# Designing a nanobody against FadR, one round at a time

The target is FadR, a GntR-family transcriptional regulator of fatty acid degradation from Vibrio.

Target sequence: METSGLHILDTLMTLDADNATSIVEDLLAARTNISPIFMRYAFKANKDNAERTIEGIIESCESLLNAESWDAFIESSPYADKLKAHVKDDGDKDEAARQASLIAQTFNFYDYSLFQRLAFHSGNQIYGLIFNGLKKLYDRVGSYYFSNPEARTLALNFYKELLEVCRTGDRDRLPNAIRQYGMESGQIWNQMKTTLPSNFTEDDS

Starting nanobody, with residues numbered sequentially along the chain: QVQLVESGGALVQPGGSLRLSCAASGFTGSIIRARWYRQAPGKEREWVAGMLVTFGSISYEDSVKGRFTISRDDARNTVYLQMNSLKPEDTAVYYCNVLSQREYWGQGTQVTVSS

The predicted pose of the binder on its target:
Amino acid sequence: METSGLHILDTLMTLDADNATSIVEDLLAARTNISPIFMRYAFKANKDNAERTIEGIIESCESLLNAESWDAFIESSPYADKLKAHVKDDGDKDEAARQASLIAQTFNFYDYSLFQRLAFHSGNQIYGLIFNGLKKLYDRVGSYYFSNPEARTLALNFYKELLEVCRTGDRDRLPNAIRQYGMESGQIWNQMKTTLPSNFTEDDS
Amino acid sequence: QVQLVESGGALVQPGGSLRLSCAASGFTGSIIRARWYRQAPGKEREWVAGMLVTFGSISYEDSVKGRFTISRDDARNTVYLQMNSLKPEDTAVYYCNVLSQREYWGQGTQVTVSS
């Protein structure tokens, strides 16, 4: 274990539900602990790119959530093919469940993209590579977590706070904002982890 | 129209207690989060306490933990902040903040702790 890298997390996720929930909690804690560091650097050293990234993510999330359905959203998206490559469209689900699943997966893609791009905007490649190494785990967690509409509302409000901090330069707000979001998202996860879907620990390709 | 109306702010002696209320009305969607903030003269607004309404999950800023209690009356759609063992440094305007589809703020209520 102690000589293994991030790659082992995918294997541990497939062992059983207790390992999976423990790994998710470690992911959420790690993200909460490192994000104030790389976002401070991103907002200082790469402000224009960080601002455009956050703005674009907010706009995409709002367009997704305001659409009548995921199908309607994707029909109007200039990036439809890219988005379709990042989601699993399970035709065996009933239509309401299919739409809800695709919305959750697409929101997670935007959430992952926000953190991953801001990590690279920090100028320290290691933060970005950490998120690259965590992508499969992040997608498994987020595909379930963001099925909760309150989780999506909390995240979108957090992105708007990040944008305000970036625009105003008030970076001293970052540790508190991120800690508060980490507490709230963790509270939602603590409730949702009691009803994990049967496929949560399945090995996907 | 969405309305948040705070009440209960007063002048109180150190060691005293106050209960703040935030009555919420006019919402078309569910309230998912409630928070209290405060702002002392010449300082930035700071977070004090928060609650995720659906799950009842509660959190506090360290300096008020054990002294302040956030709660909710579901029937009245009202959020409370019970403030005990008040100190002069608790003197501030206290603001209610609610998240539903978007974030809303109350106008604030003044709390003054002075001997």
């Amino acid at each position: 274990m102690e000589t293994s890298g991030l790659h082992i997390l995918d294997t541990l996720m497939t062992l059983d539900a207790d390992n999976a929930t423990s790994i998710v909690e470690d992911l959420l804690a790690a993200r909460t602990n490192i994000s104030p560091i790389f976002m401070r650097y991103a907002f200082k050293a790469n402000k224009d790119n960080a601002e455009r990234t956050i703005e674009g993510i907010i706009e995409s999330c709002e367009s997704l959530l305001n659409a009548e359905s995921w199908d309607a959203f994707i029909e109007s998206s200039p990036y439809a093919d890219k988005l379709k490559a990042h989601v699993k469209d399970d035709g065996d689900k009933d239509e309401a469940a299919r739409q809800a699943s695709l919305i959750a997966q697409t929101f997670n893609f935007y959430d992952y993209s926000l953190f991953q791009r801001l990590a690279f905007h920090s100028g320290n490649q290691i933060y970005g590579l950490i998120f690259n190494g965590l992508k499969k785990l992040y997608d498994r967690v987020g595909s379930y977590y963001f099925s909760n509409p309150e989780a999506r509302t909390l995240a979108l409000n957090f992105y708007k706070e990040l944008l305000e901090v970036c625009r105003t330069g008030d970076r001293d707000r970052l540790p508190n904002a991120i800690r508060q979001y980490g507490m709230e998202s963790g509270q939602i996860w603590n409730q949702m982890k009691t009803t994990l879907p049967s496929n949560f620990t399945e090995d996907d390709s | 129209q969405v309305q948040l109306v705070e009440s209960g702010g007063a002048l109180v002696q150190p060691g005293g207690s106050l209960r703040l209320s935030c009555a919420a009305s006019g919402f078309t969607g569910s309230i998912i989060r409630a928070r209290w903030y405060r702002q002392a003269p010449g300082k930035e607004r700071e977070w004090v306490a928060g609650m995720l309404v659906t799950f009842g999950s509660i959190s506090y800023e360290d300096s008020v933990k054990g002294r302040f209690t956030i709660s909710r009356d579901d029937a009245r759609n009202t959020v409370y902040l019970q403030m005990n063992s008040l100190k002069p440094e608790d003197t501030a305007v206290y603001y209610c903040n609610v998240l539903s589809q978007r974030e809303y703020w109350g106008q604030g209520t003044q709390v003054t702790v002075s001997s």

Every structure here is a computer model, and every effect on binding is a computed estimate rather than a laboratory measurement.

## Along CDR2

Round 1 makes three swaps in the starting design, which serves as the first reference: F55N and S57Y in CDR2, and S100R in CDR3. Predicted affinity stays about level, so the reference is unchanged. F55 packs against the target's I188 and Q191, whereas N55 only grazes Q187 and Q191. Y57 still rests on Q187, as S57 does, and position 100 makes only slight contact with T153 either way. Losing a greasy side chain at 55 may cost something that the larger Y57 offsets, but the three swaps can't be separated.

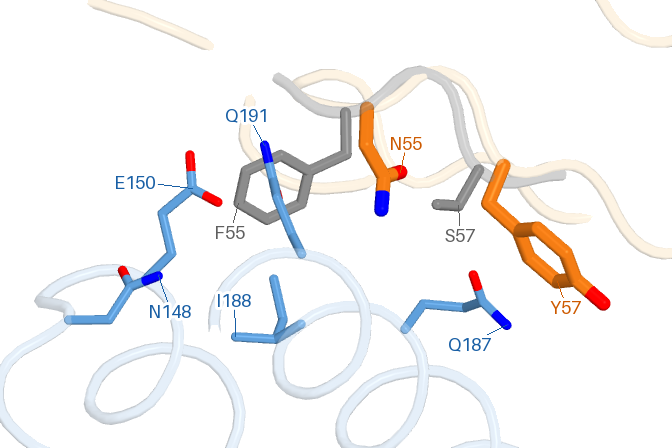
F55N and S57Y in close-up, with the old side chains in gray, the new ones in orange, and target residues including Q187, I188 and Q191 in blue. Here and below, any dashes link polar atoms that lie close in one sampled model; the text follows the consensus of the predictions, so the two can differ.

Round 2 tests S57R alone. The modelled interaction gets weaker, and the reference stays. This is despite an apparent gain: R57 keeps the packing on Q187 and adds a hydrogen bond to Q191. One possible reason is that the new positive charge has no acidic partner among its contacts, only neutral glutamines.

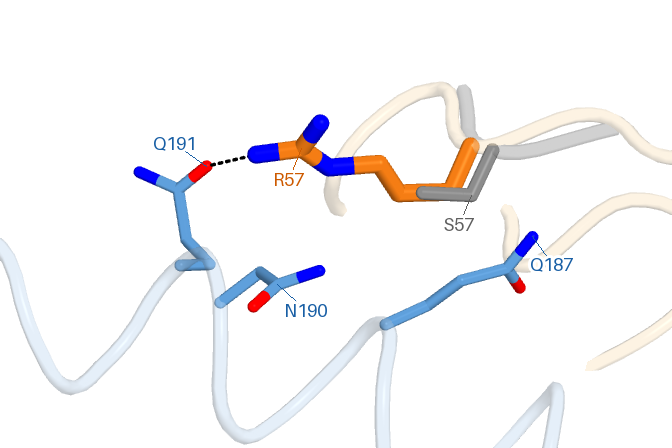
S57R beside the target's Q187, N190 and Q191.

Round 3 combines L52H and S59T in CDR2 with E103Q in CDR3. The calculation strongly disfavors the set, and the reference stays. In the reference, L52 packs on L154, E184 and Q187, S59 packs on M183, and E103 lies at the edge of N157. The model finds no reliable placement for the variant, so its new contacts can't be read. Replacing greasy L52 with the more polar histidine may hurt next to L154, though any of the three swaps could be responsible.

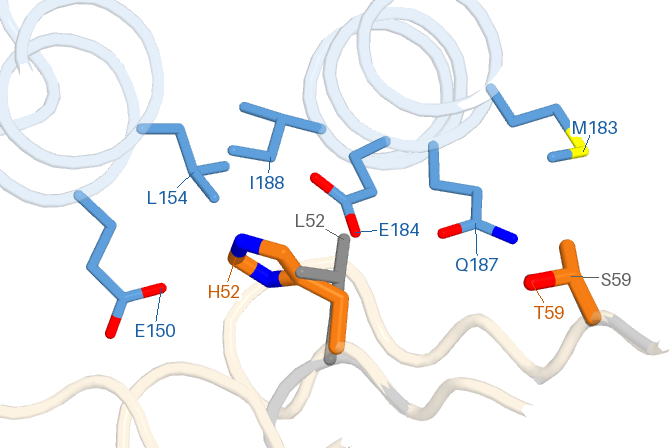
L52H and S59T laid onto the earlier design's pose, near the target's L154, M183, E184 and Q187.

## From CDR1 back to CDR2

Round 4 makes a single swap in CDR1, I32V. It is predicted to boost binding, and V32 enters the reference. Isoleucine and valine both pack on E150, T153 and L154, so the direct contacts look alike. The neighboring R33 now also packs on L154. Perhaps the slightly smaller side chain fits this spot with less crowding, but the contacts alone don't settle it.

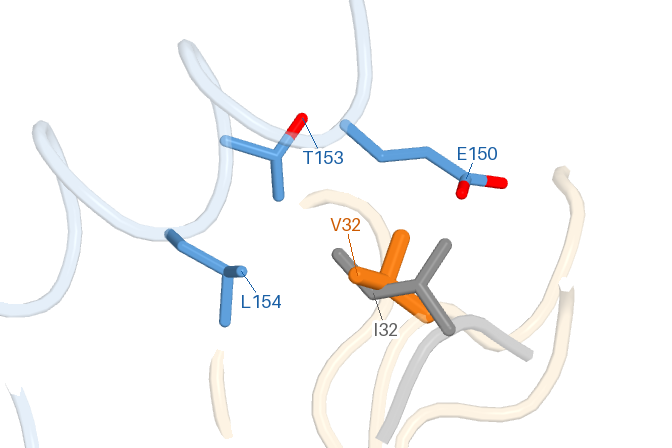
I32V against the target's E150, T153 and L154.

Round 5 changes three CDR2 positions: T54K, I58Y and S59N. The calculation sees no real difference, and the reference stays. T54 hydrogen-bonds to E150 and packs on it; K54 keeps only the packing. Y58 gains a hydrogen bond from its backbone to Q187, and N59 still packs on M183 while adding a hydrogen bond to Q187. R33 also packs on E184. Gains and losses may simply balance.

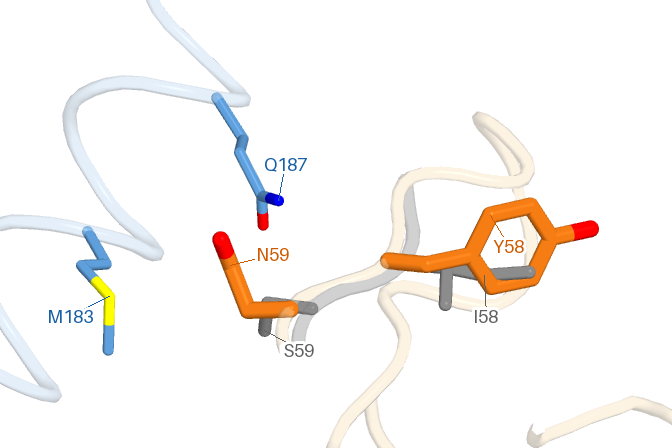
S59N and I58Y near the target's M183 and Q187.

Round 6 brings together A34V in CDR1 with F55I and S57A in CDR2. Predicted affinity increases, and all three swaps are carried forward. Position 34 has no steady contact with the target before or after. F55 packs on Q191 in this reference, while I55 reaches Q187, I188 and Q191. A57 keeps the packing on Q187 that S57 had. A compact, greasy side chain at 55 plausibly suits I188, but the gain belongs to the set, not to any one swap.

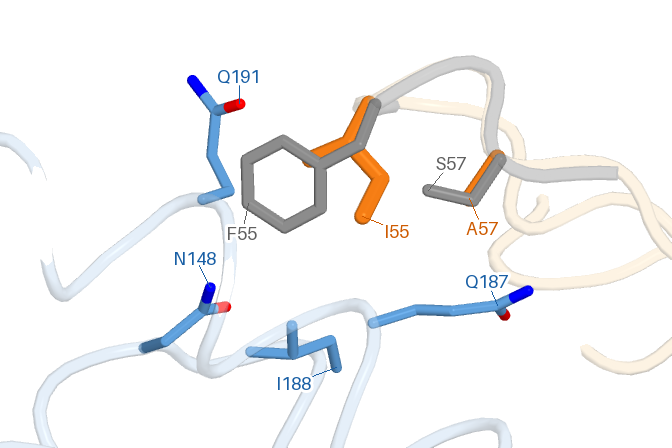
F55I and S57A near the target's Q187, I188 and Q191.

## R35, the tip of CDR2 and E103

Round 7 pairs R35K in CDR1 with S59E in CDR2 and E103Y in CDR3. Predicted affinity drops sharply, and the reference stays. R35 forms a hydrogen bond with Q180 and a salt bridge with E184; S59 packs on M183, and E103 just meets N157. No dependable pose emerges for the variant. Lysine keeps the positive charge at 35, so loss of charge there can't be the explanation; the new negative charge at 59, beside greasy M183, is one suspect among three.

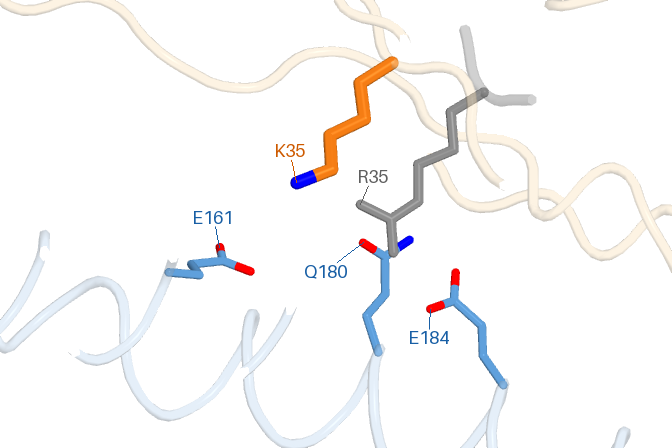
R35K near the target's E161, Q180 and E184.

Round 8 isolates E103R in CDR3. The swap is predicted to diminish binding, and E103 is kept. On paper R103 does more than E103, which makes only marginal contact with N157: it packs on and hydrogen-bonds to N157, and forms a salt bridge with E164. It also brings its positive charge close to the target's R173, and that repulsion may outweigh the new contacts.

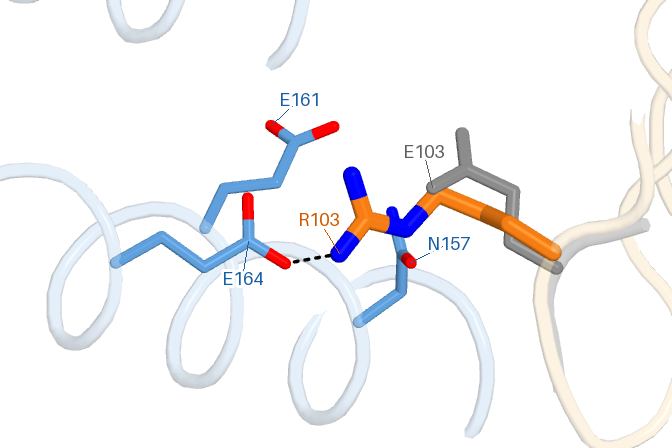
E103R near the target's N157, E161 and E164.

Round 9 tries T54R and G56R in CDR2 along with E103T in CDR3. The modelled interaction is essentially unchanged, so the reference stays. R54 exchanges threonine's hydrogen bond to E150 for a salt bridge with the same residue, and still packs on it. R56, like G56, finds no steady contact, and T103 touches N157 as lightly as E103 does. One polar link to E150 replacing another may explain the flat result.

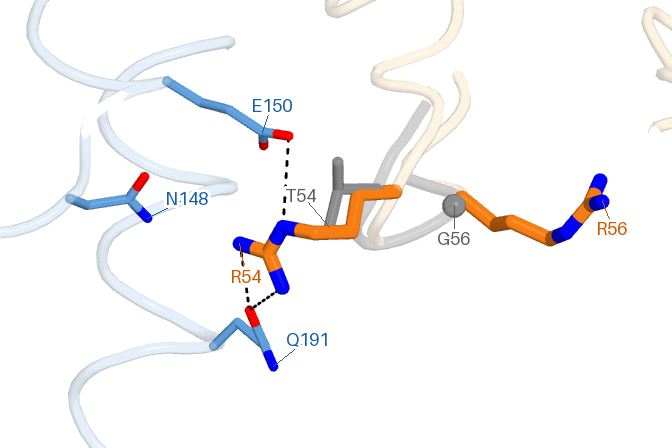
T54R and G56R near the target's N148, E150 and Q191.

## The L154 side of the interface

Round 10 changes one position in each CDR: V32Y, L52K and L99T. The calculation disfavors this set by a wide margin, and the reference stays. All three original side chains are greasy and all touch L154: V32 also packs on E150 and T153, L52 on E184 and I188, and L99 on T153 and N157. The variant's pose can't be trusted. Putting a charge at 52 and a more polar side chain at 99 probably suits this greasy patch poorly, although the share of each swap is unknown.

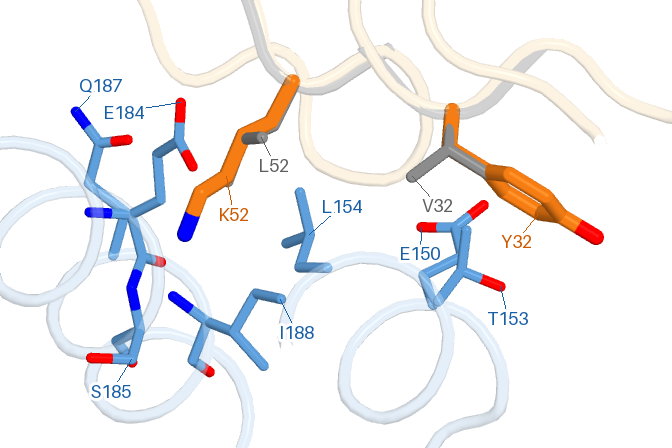
L52K and V32Y laid onto the earlier design's pose, near the target's E150, L154, E184 and I188.

Round 11 combines T54V in CDR2 with L99I and S100T in CDR3. Binding is predicted to weaken greatly, and the reference stays. T54 hydrogen-bonds to E150, L99 packs on T153, L154 and N157, and S100 barely reaches T153. Again the model offers no firm placement. Valine can't make threonine's side-chain hydrogen bond, which may matter, but L99I keeps the greasy character and the contacts don't explain so large a drop.

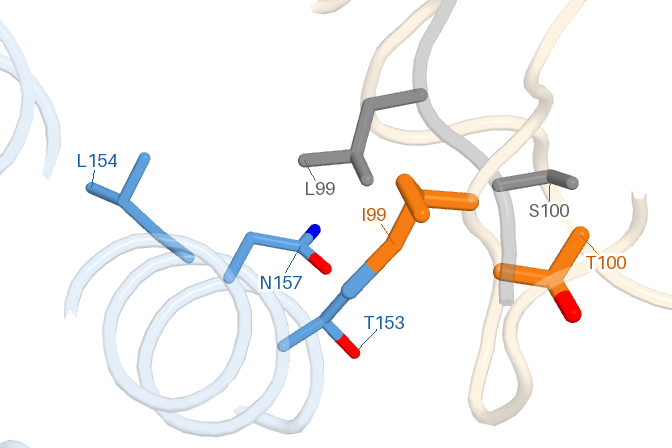
L99I and S100T near the target's T153, L154 and N157.

Round 12 joins R33F in CDR1 with T54K and I58T in CDR2. The modelled interaction gets stronger, and all three swaps join the reference. R33 packs on L154 and has a salt bridge with E184; F33 gives up the salt bridge but packs on L154, E184 and I188. K54 now only skims E150 and Q191, while T58 gains a backbone hydrogen bond to Q187. Elsewhere, R35 trades its hydrogen bond to Q180 for one to N157, Y37 picks up a bond to Q180, E44 packs on D170, and V32 loses its packing on T153 and L154. An aromatic ring plausibly suits greasy L154 and I188, though the credit is shared.

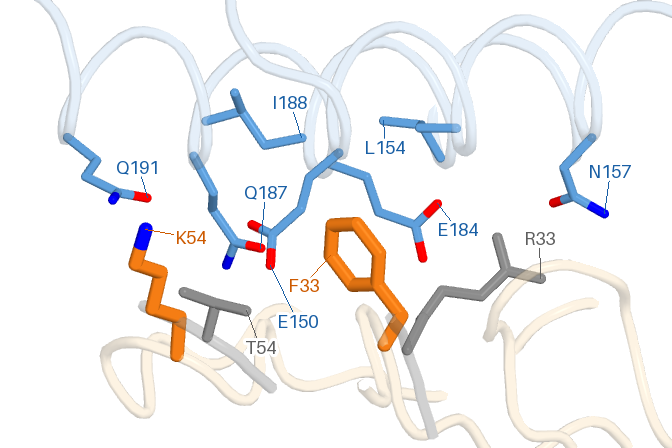
R33F and T54K near the target's L154, E184, I188 and Q191.

## Around N157 and Q187

Round 13 takes R35M in CDR1, A57N in CDR2 and E103S in CDR3. Predicted affinity falls steeply, and the reference stays. R35 holds a hydrogen bond to N157 and a salt bridge with E184, A57 packs on Q187 and bonds to it through its backbone, and E103 now hydrogen-bonds to N157. The variant yields no pose worth reading. Methionine has no charge to pair with E184, a likely but unproven part of the loss.

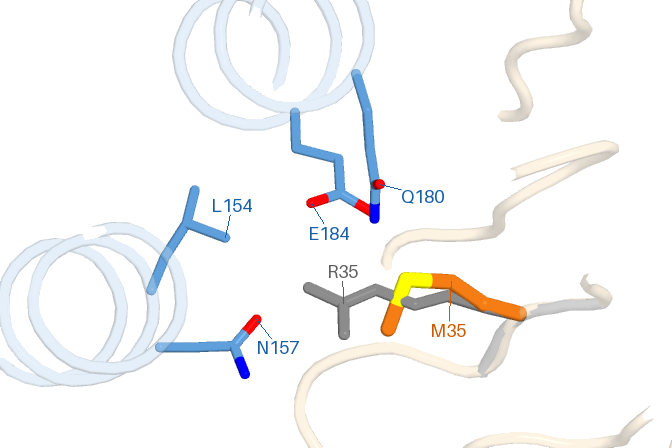
R35M laid onto the earlier design's pose, near the target's L154, N157, Q180 and E184.

Round 14 makes one swap in CDR3, S100A. It leaves predicted affinity about where it was, and S100 remains. Both side chains make only faint contact with T153, so there is little for the change to disturb.

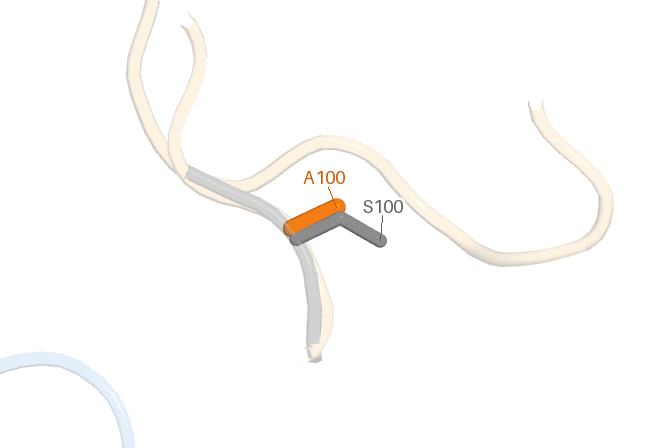
S100A in CDR3, with no target residue close enough to be drawn.

Round 15 sets L52I and T58V in CDR2 beside L99K in CDR3. The set is heavily disfavored by the calculation, and the reference stays. L52 packs on Q187 and I188, T58 bonds to Q187 through its backbone, and L99 packs on T153, L154 and N157. The variant has no pose to rely on. The charge that L99K places beside L154 is a plausible problem, since L52I stays greasy, but the swaps aren't separated.

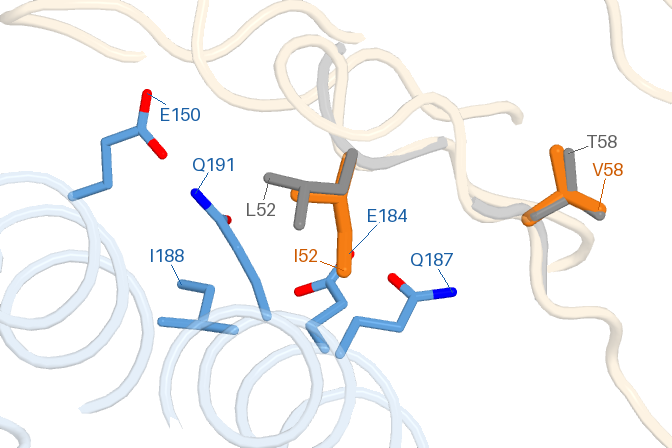
L52I and T58V laid onto the earlier design's pose, near the target's E184, Q187 and I188.

Round 16 swaps F33N in CDR1, T58S in CDR2 and L99G in CDR3. The modelled interaction becomes far weaker, and the reference stays. Here the pose is readable. N33 hydrogen-bonds to E184 but loses the packing on L154 and I188, and G99 scarcely meets N157. S58 keeps the backbone bond to Q187. R35 loses its bond to N157, and E44 loses its contacts with D170 and R173. New packing by V32 on T153, L52 on E184 and K54 on E150 doesn't make up for this. Less greasy surface at 33 and 99 is the likeliest reason.

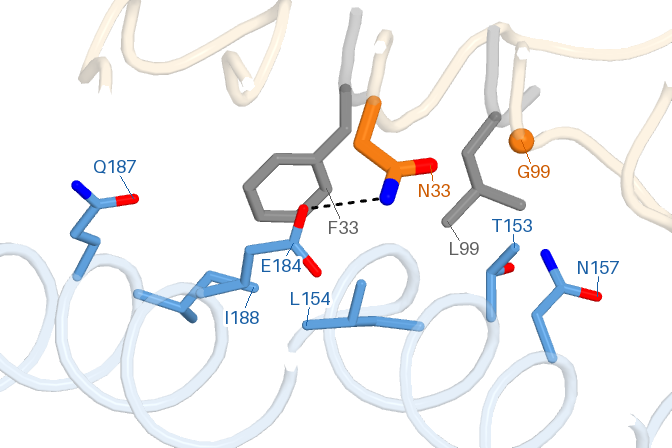
F33N and L99G near the target's L154, N157, E184 and I188.

## The best design

The best design is the reference from round 12, carrying I32V, R33F, A34V, T54K, F55I, S57A and I58T. It is predicted to bind far more strongly than the start.

Final sequence: QVQLVESGGALVQPGGSLRLSCAASGFTGSIVFVRWYRQAPGKEREWVAGMLVKIGATSYEDSVKGRFTISRDDARNTVYLQMNSLKPEDTAVYYCNVLSQREYWGQGTQVTVSS

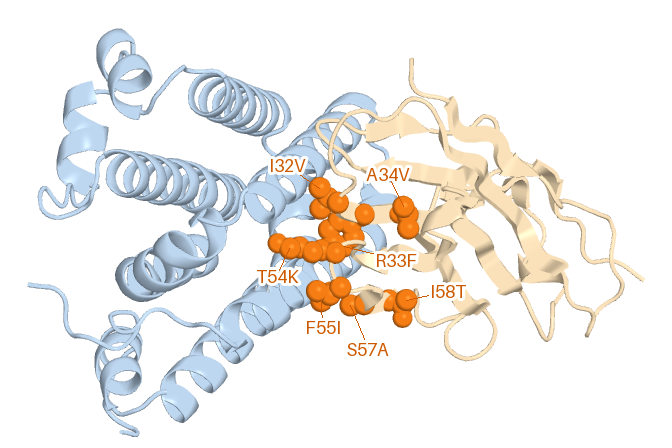
The whole modelled complex, with the target in pale blue, the nanobody in pale orange, and the side chains that differ from the start as orange spheres.

## What this target wants from a binder

The predictions favor a greasy center facing L154 and I188, ringed by well-placed polar contacts. At 32, compact valine is the one clearly isolated gain. At 33, phenylalanine appears in a favored set and asparagine in a strongly disfavored one. Leucine is the safe choice at 52 and 99: every replacement tried there sits in a set that fares far worse, even isoleucine, though none was tested alone. At 55, isoleucine looks suitable.

Keep R35, which pairs with E184; lysine and methionine both appear only in failing sets. Position 57 seems to want something small and uncharged, as arginine alone weakens the prediction and alanine belongs to a favored set. Position 54 tolerates lysine or arginine near E150, while 58 can serve Q187 through its backbone. S59 is best left alone, since no swap there brings a gain.

Avoid a positive charge at 103, close to R173; E103 remains the best choice seen. Position 100 matters little, as alanine alone changes almost nothing. Above all, a new hydrogen bond or salt bridge is no guarantee: S57R and E103R each add one, and both are predicted to bind less well.